Student: How does a small protein grip a site where exposed aromatic rings sit between an acidic loop and a basic patch? It has to cover a greasy surface while accommodating charges of both signs. Our target is tRNA (guanine-N(7)-)-methyltransferase from the FCB group, and the binder is a 67-residue minibinder.

Target: MGRPSVGGRPLFVDLQTTGTAVSSSLLIQLDEESDDDPILNLATFFANDHPIEVELGFGKGRFLLDAAQRRPAHNFIGVEVASKYLRLAHGRARRRELQNLRFIHGDAREFVEFFVPAESVHAVHVYFPDPWPKKKHHKRRLIDAGFLSEAWRILQPEGRLWIATDHDEYYEVILEAFESFDQHFDLIEAPWNGVTTNYEDKFVSLGSTIHRHIVAKI

Starting binder: RLYQFSRFELMSPEDRREFRRLYRAYWRAEDEADDAGGEGSPEAREEAESLAAQMRELREKAARRRQ

The predicted pose of the binder on its target:
Amino acid sequence: MGRPSVGGRPLFVDLQTTGTAVSSSLLIQLDEESDDDPILNLATFFANDHPIEVELGFGKGRFLLDAAQRRPAHNFIGVEVASKYLRLAHGRARRRELQNLRFIHGDAREFVEFFVPAESVHAVHVYFPDPWPKKKHHKRRLIDAGFLSEAWRILQPEGRLWIATDHDEYYEVILEAFESFDQHFDLIEAPWNGVTTNYEDKFVSLGSTIHRHIVAKI
Amino acid sequence: RLYQFSRFELMSPEDRREFRRLYRAYWRAEDEADDAGGEGSPEAREEAESLAAQMRELREKAARRRQ
Repeated sequence: MGRPSVGGRPLFVDLQTTGTAVSSSLLIQLDEESDDDPILNLATFFANDHPIEVELGFGKGRFLLDAAQRRPAHNFIGVEVASKYLRLAHGRARRRELQNLRFIHGDAREFVEFFVPAESVHAVHVYFPDPWPKKKHHKRRLIDAGFLSEAWRILQPEGRLWIATDHDEYYEVILEAFESFDQHFDLIEAPWNGVTTNYEDKFVSLGSTIHRHIVAKI
Repeated sequence: RLYQFSRFELMSPEDRREFRRLYRAYWRAEDEADDAGGEGSPEAREEAESLAAQMRELREKAARRRQ
């Protein structure tokens, strides 16, 4: 028998309190058919004014869950398009009774570009984004110059963009994209003392090279 | 190399709605072009290019309104 929700609210924010879309009332659906202005007020997702950090493409939620648990004075928003991964991460978050975490079901590029206002988040995390290795699919890669422009826009001053990948060619393309942003971002060479994921630990133990890139909005 | 910055937030509400519609149509056309499964996809590729051009025009329109 699992522990009931202890005196706290559900980990998902109910943005629609009526209607038949009950499953969407526990998490945010990016409804592209809506006539409503898509720009979100992220501060309303939480009952506090703590810094907001976003992970784009959180997969099974290993970083997101650990970060939210270890840093209760920060708020976290995870964006994932794969509903099976989202539901897995949500179940894990509920068992940990995390109250500083919200899940968004949707496309990461669409979220950043259409739904997030300028200077509204303190960090953006992109870990192991799909490398789309076939050349005809490179247009589907999340990180390109357009993304860097949007990440810069949504970050508040001195906010950080965190990137990690084990794909050498994609990393070279990512670095090339940053070349046009040397007046927008400063490279951060601090130790990686953020939350470590089980996925990252597995790659290191197998001898894989993990490329890490941290920049701060100027 | 010059990069085009998004102007979505600078668009009117009507133009933002149209841009989102174009964005979704564009990716549907790209998916069809990539997943042709023995079907011809030149038409889907041409449609995707046309939609991309329309999206660029809306971005350029938004940039011109920045005053």

Tutor: All structures and binding outcomes here are computational estimates, and none has been measured. In the starting model, the binder's opening loop and first helix gather around target F114. Binder R16 pairs with D37 in the target's acidic loop, while binder E30, D31 and D34 face target K139 and R140.

Student: The first step is Y26W, in helix 1. What happens?

Tutor: Computed binding goes down. Binder Y26 only grazes target K139, and the tryptophan variant cannot be placed reliably, so its contacts offer no explanation. The starting design stays.

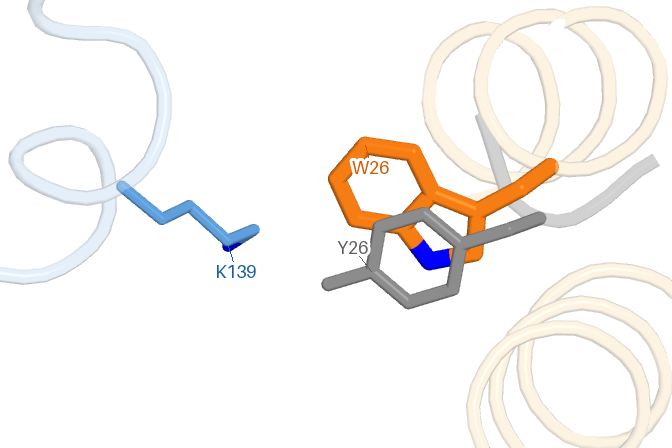
Y26W beside target K139, with the old side chain in gray, the new one in orange and the target in blue. The close-ups each come from a single predicted structure, whose polar contacts are dashed; the description keeps to bonds found in a majority of the models.

Student: What about R17H, in the same helix?

Tutor: Predicted affinity is essentially unchanged. The arginine brushes target D35, whereas histidine rests against target E33 and hydrogen-bonds to the backbone of S34. These added contacts bring no clear benefit, and R17 stays.

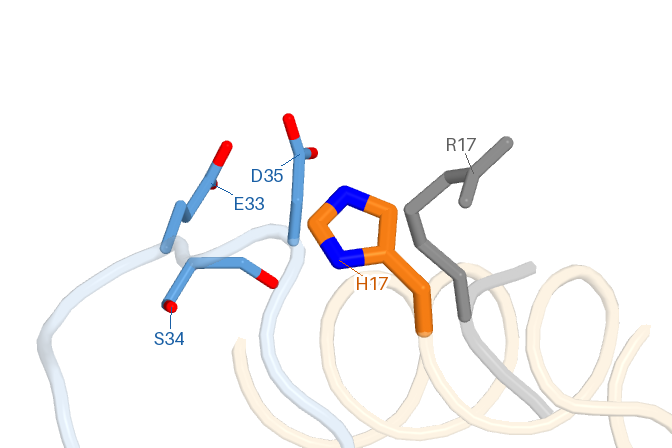
R17H with target E33, S34 and D35.

Student: And R7N, in the opening loop?

Tutor: It is superior by the score and becomes the best design so far. Neither side chain has a lasting target contact, but the binder shifts, bringing its L2 against target W152 and its R16 against target P38. The benefit may be indirect, through the way the loop settles.

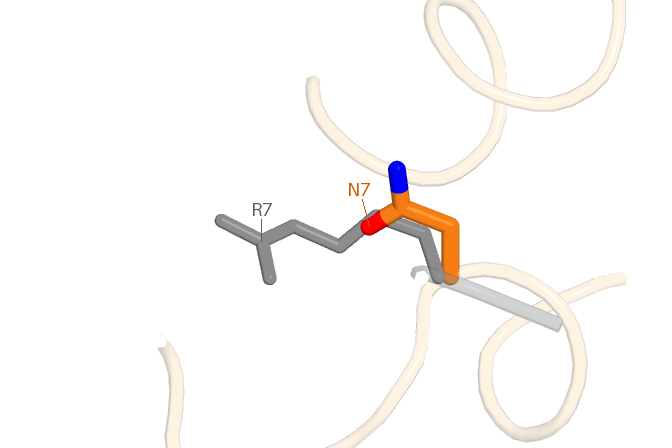
R7N, with no target residue near enough to show.

Student: With N7 in place, what does S41A do in the loop between the helices?

Tutor: Computed binding holds level. Neither serine nor alanine engages the target, and some contacts elsewhere rearrange to no net advantage. The change is dropped.

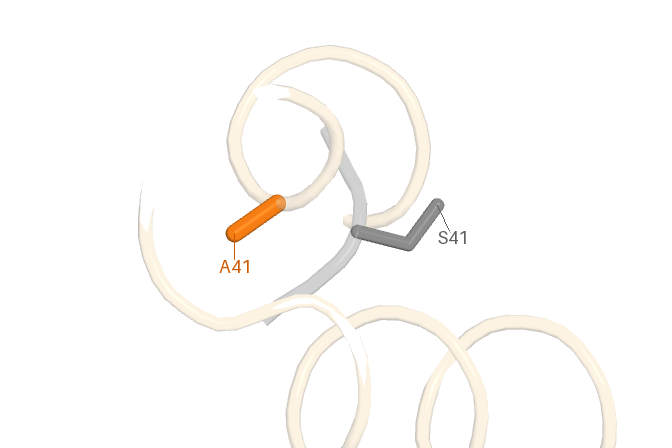
S41A, with no target residue close enough to draw.

Student: How does Y3I fare, near the binder's N-terminus?

Tutor: It is about equal by the score. Tyrosine skims target W152, while isoleucine, in a shifted pose, lies against target S180, F181 and H184. Contacts are also lost, including binder L2 with target W152, so this looks like an even trade. Y3 stays.

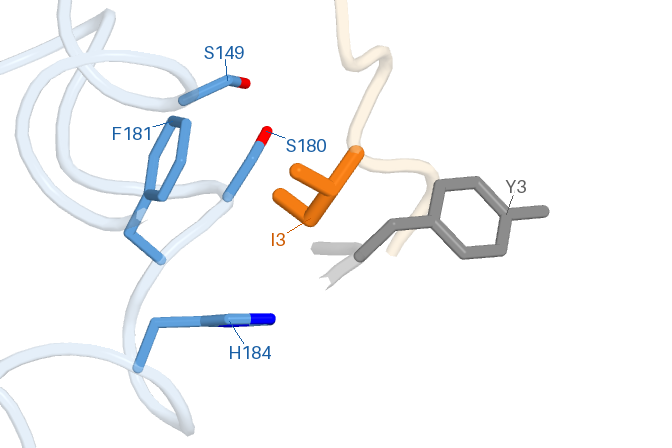
Y3I with target S149, S180, F181 and H184, the old binder overlaid on the new pose.

Student: What about D34N, further along helix 1?

Tutor: Predicted affinity decreases, so the aspartate is kept. Binder D34 forms a salt bridge with target R140, whereas asparagine lies against target K136 and hydrogen-bonds to its backbone. The two side chains are similar in size, which suggests that the negative charge is what suits this basic patch.

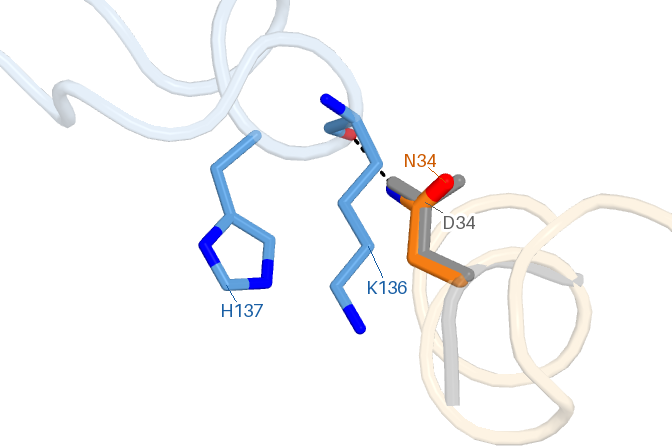
D34N with target K136 and H137, the old binder overlaid on the new pose.

Student: What does Y3D do in the opening loop?

Tutor: Computed binding hardly moves, and the change is set aside. The light touch on target W152 disappears, aspartate finds no stable partner, and the pose shifts. With aromatic, branched and acidic side chains faring alike, position 3 seems tolerant in this design.

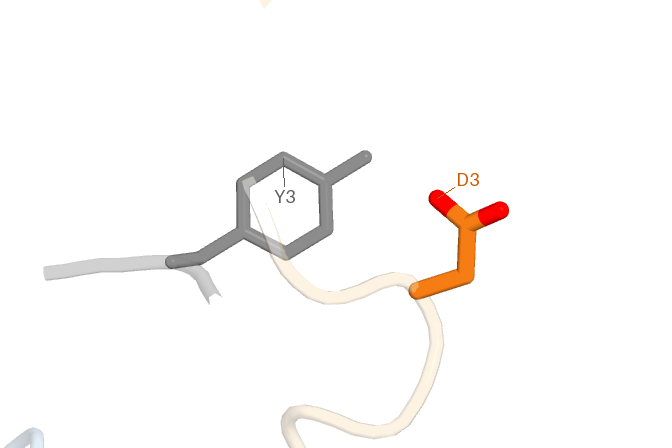
Y3D, the old binder overlaid on the new pose, with no target residue near enough to show.

Student: Suppose F8I in the loop comes together with R20L in helix 1?

Tutor: Predicted affinity increases, and both changes enter the best design so far. Binder R20 hydrogen-bonds to the backbone of target D31 and touches E32, F114 and F115. Leucine gives up that bond and nestles against target E110, F114 and F115. As the pose shifts, binder position 8 goes from touching target P38, I39, E113 and F114 to touching F114 and R153. Leucine plausibly suits the two target rings because it covers them without burying a charge, but neither change can be credited alone.

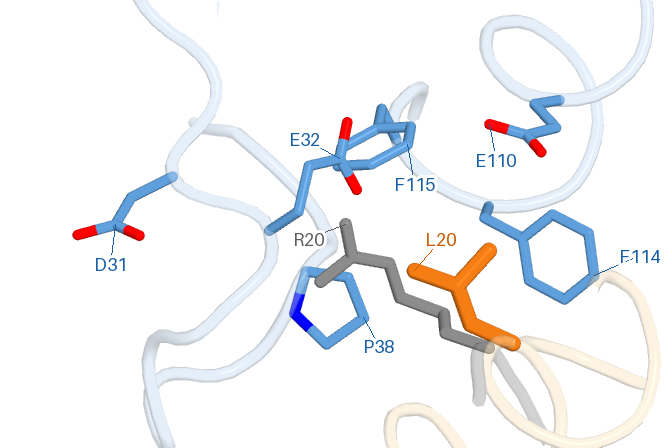
R20L with target D31, E32, P38, E110, F114 and F115.

Student: From there, what do Y3R and R16Q do together?

Tutor: Computed binding goes down sharply, and neither is kept. Position 3 has only glancing contacts before and after. Binder R16, however, forms a salt bridge with target D37 and lies along P38 and I39, while glutamine retains only P38. Binder S6 also loses its hydrogen bond to target E150. The missing salt bridge is a likely contributor, though the pair does not isolate it.

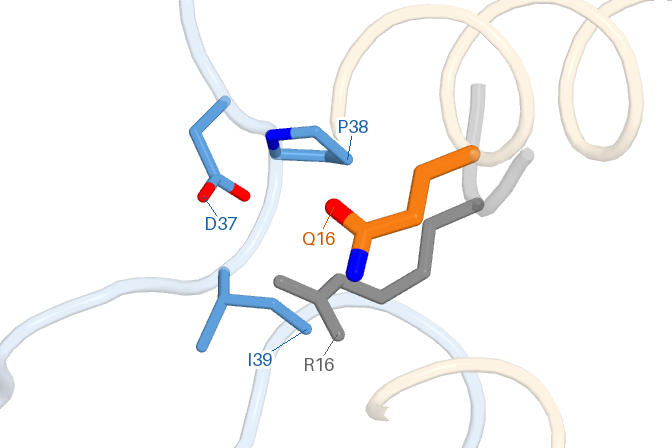
R16Q with target D37, P38 and I39.

Student: And L20Y, in helix 1?

Tutor: That is far inferior by the score, so L20 stays. Tyrosine keeps leucine's contacts with target E110, F114 and F115, adds E32 and hydrogen-bonds to E110. Meanwhile, binder P13 loses target D37, and binder R16 loses target P38. Perhaps the bulky ring disturbs how the helix sits against the acidic loop. An extra hydrogen bond need not improve the whole interface.

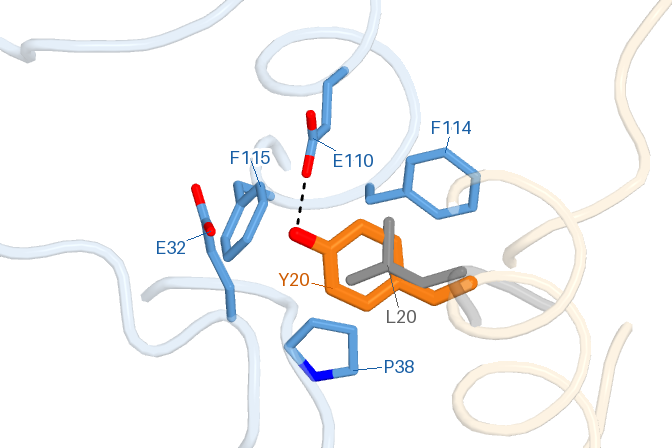
L20Y with target E32, P38, E110, F114 and F115.

Student: What happens with F5P, in the opening loop?

Tutor: Predicted affinity stays about the same, and the change is not adopted. Phenylalanine rests on target S149, which proline only just reaches. Binder R24 gains a hydrogen bond to the backbone of target L30, while binder I8 loses target R153.

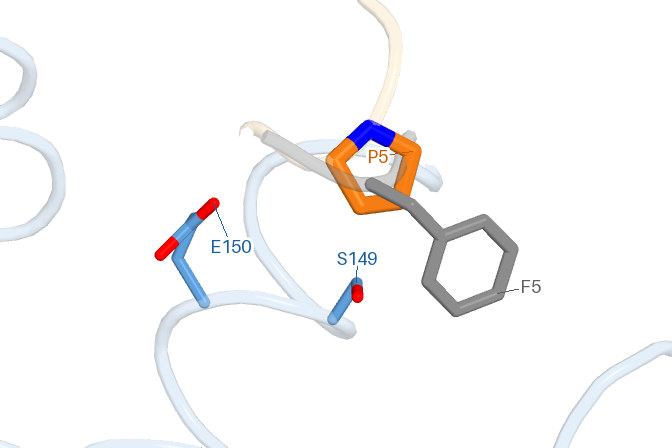
F5P with target S149 and E150.

Student: How about E9S in the loop with R17G in helix 1?

Tutor: The pair is far inferior by the score and is discarded. Binder E9 touches target P117 and A118, hydrogen-bonds to the A118 backbone and forms a salt bridge with R153. Serine keeps none of this. Binder R17 rests on target D36, whereas glycine merely grazes P38 and may also weaken the helix through its flexibility. Either change could be costly, or both.

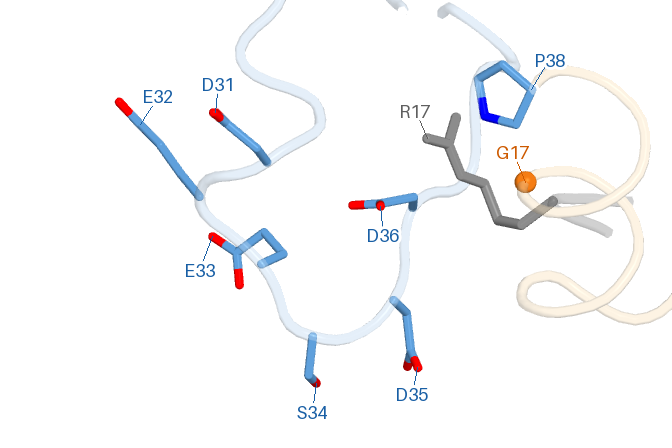
R17G with target D31 through D36, and P38.

Student: What does R66N do, in helix 2?

Tutor: Computed binding is about level. Neither residue makes a persistent target contact, and the best design so far keeps its arginine.

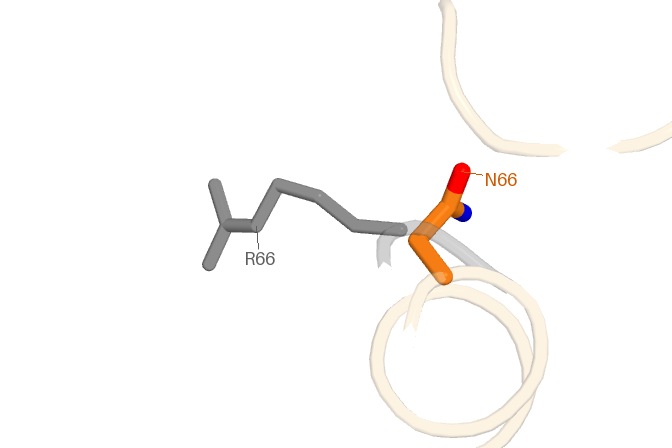
R66N, with no target residue near enough to show.

Student: And Y3F together with R16G?

Tutor: Predicted affinity decreases steeply, and both are rejected. The variant has no trustworthy pose, so its contacts are unknown. Y3F removes just a hydroxyl from a residue that skims target R109, E113 and G146. R16G removes the whole side chain that engages target D37, P38 and I39. That makes R16G the likelier cause, though only by inference.

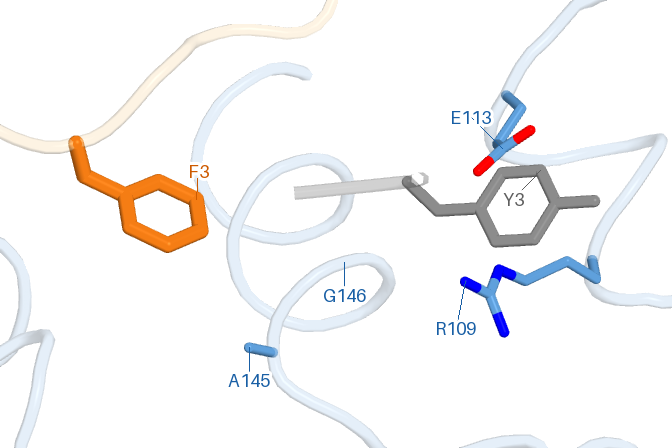
Y3F with target R109, E113, A145 and G146, the variant overlaid on the earlier design's pose.

Student: What about F5P combined with M11Y, both in the opening loop?

Tutor: Computed binding goes up, giving a new best design so far. Where F5 rests on target S149, P5 now sits against target E113 and F114. Binder I8 trades target R153 for I39 and E113, and binder N7 picks up R153. Neither methionine nor tyrosine at position 11 holds a target contact. Since F5P alone is neutral on the same background, M11Y matters at least alongside proline, possibly by favoring a loop shape that brings the proline ring onto target F114.

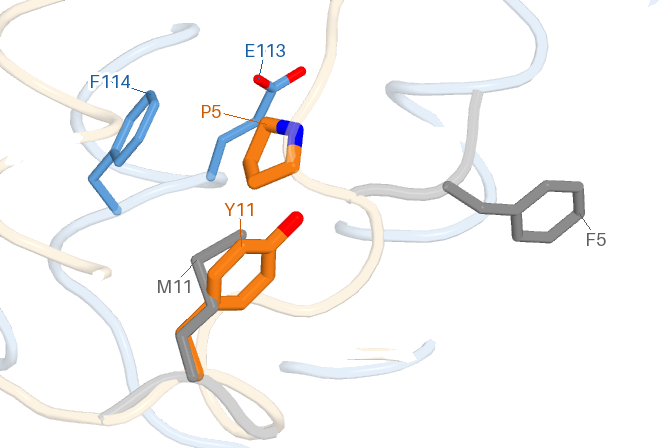
F5P and M11Y with target E113 and F114, the old binder overlaid on the new pose.

Student: With those carried forward, how does R16K fare in helix 1?

Tutor: It is far inferior by the score, so R16 stays. Lysine still forms the salt bridge with target D37 and touches P38, but it misses I39. The pose shifts, with binder I8 also losing target I39 and binder E9 no longer resting on target P117 and A118. Positive charge alone appears insufficient. Arginine's longer reach and flat guanidinium group may help seat this region, which would also fit the losses in the pairs containing glutamine and glycine.

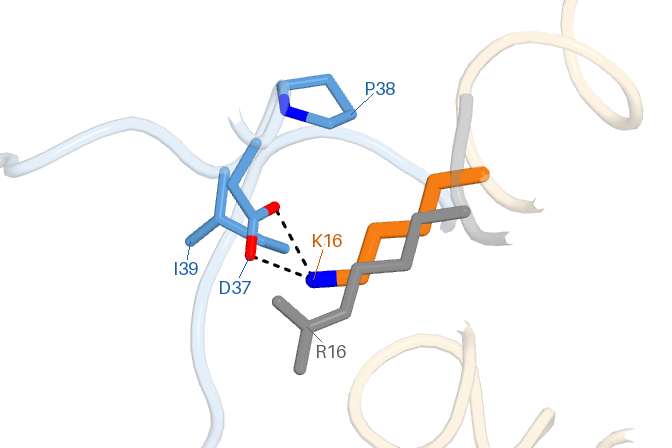
R16K with target D37, P38 and I39.

Student: And P5K, in the loop?

Tutor: Computed binding goes down a long way, and proline is retained. Lysine finds no steady partner to replace proline's contacts with target E113 and F114, and binder P13 comes away from target D37. Proline probably supplies both a constrained backbone and a compact nonpolar surface, though its earlier neutral result suggests that its value depends on the surrounding loop.

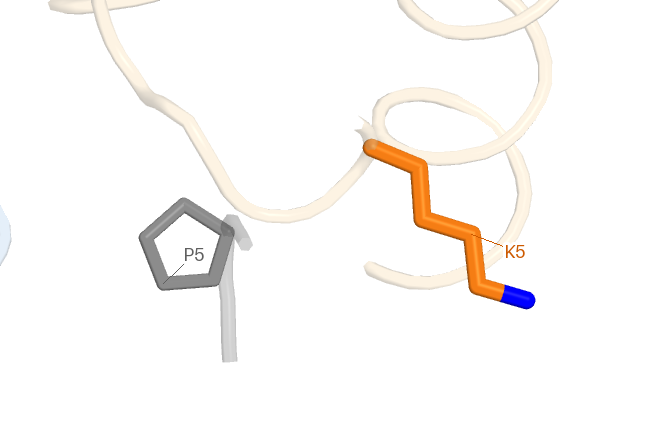
P5K, the old binder overlaid on the new pose, with no target residue near enough to show.

Student: What does R66N, in helix 2, do on this background?

Tutor: Predicted affinity increases, and the change is kept. Neither arginine nor asparagine has a stable target contact, so the contacts do not explain the gain, or why the same change is neutral earlier.

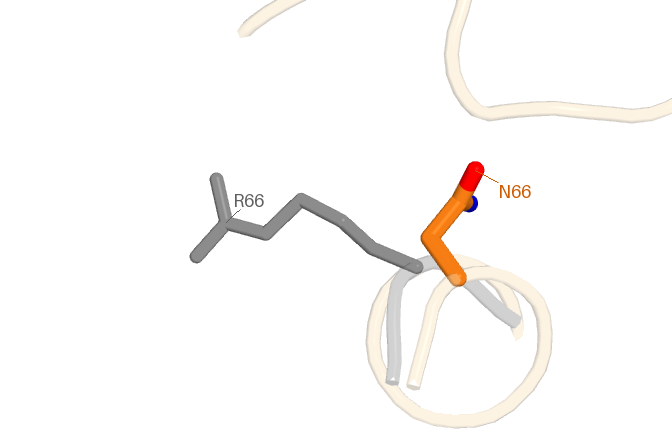
R66N, with no target residue close enough to draw.

Student: Which design is best overall?

Tutor: The one carrying F5P, R7N, F8I, M11Y, R20L and R66N. It is far superior to the start by the score, and its interface is predicted with confidence.

Final binder: RLYQPSNIELYSPEDRREFLRLYRAYWRAEDEADDAGGEGSPEAREEAESLAAQMRELREKAARRNQ

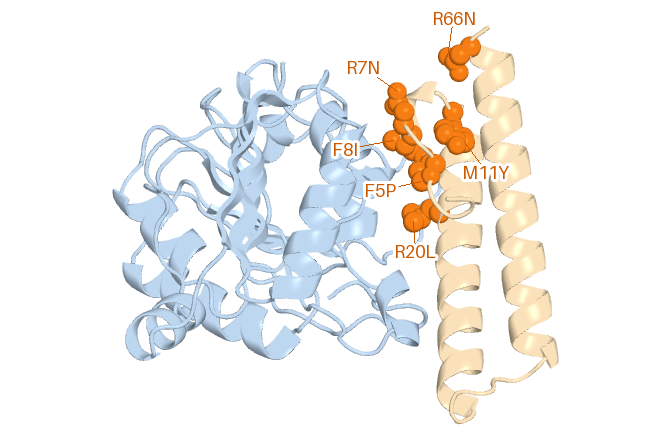
The final complex, with the target in pale blue, the binder in pale orange and side chains that differ from the start as orange spheres.

Student: So what does this target want from a binder?

Tutor: The predictions favor a nonpolar cover over target F114, supplied by binder P5, I8, F19, L20 and Y23, with L20 also reaching target F115. Leucine is much preferred to tyrosine at position 20, and proline to lysine at position 5 when Y11 is present. The roles of F19 and Y23 rest on modelled contacts alone.

Around that center, they favor matching charges. Binder position 16 is best as arginine, pairing with target D37 while lying along P38 and I39, and even lysine is a poor substitute. Binder E9 meets target R153 and the A118 backbone, though it is only ever changed as part of a pair. At the basic patch, binder E30, D31 and D34 pair with target K139 and R140, beside binder W27, and neutralizing D34 lowers computed binding.

The predictions argue against stripping those charged side chains or adding contacts at the expense of the fit nearby. They also favor judging positions without steady target contacts in context, since a change there can be neutral in one design and helpful in another.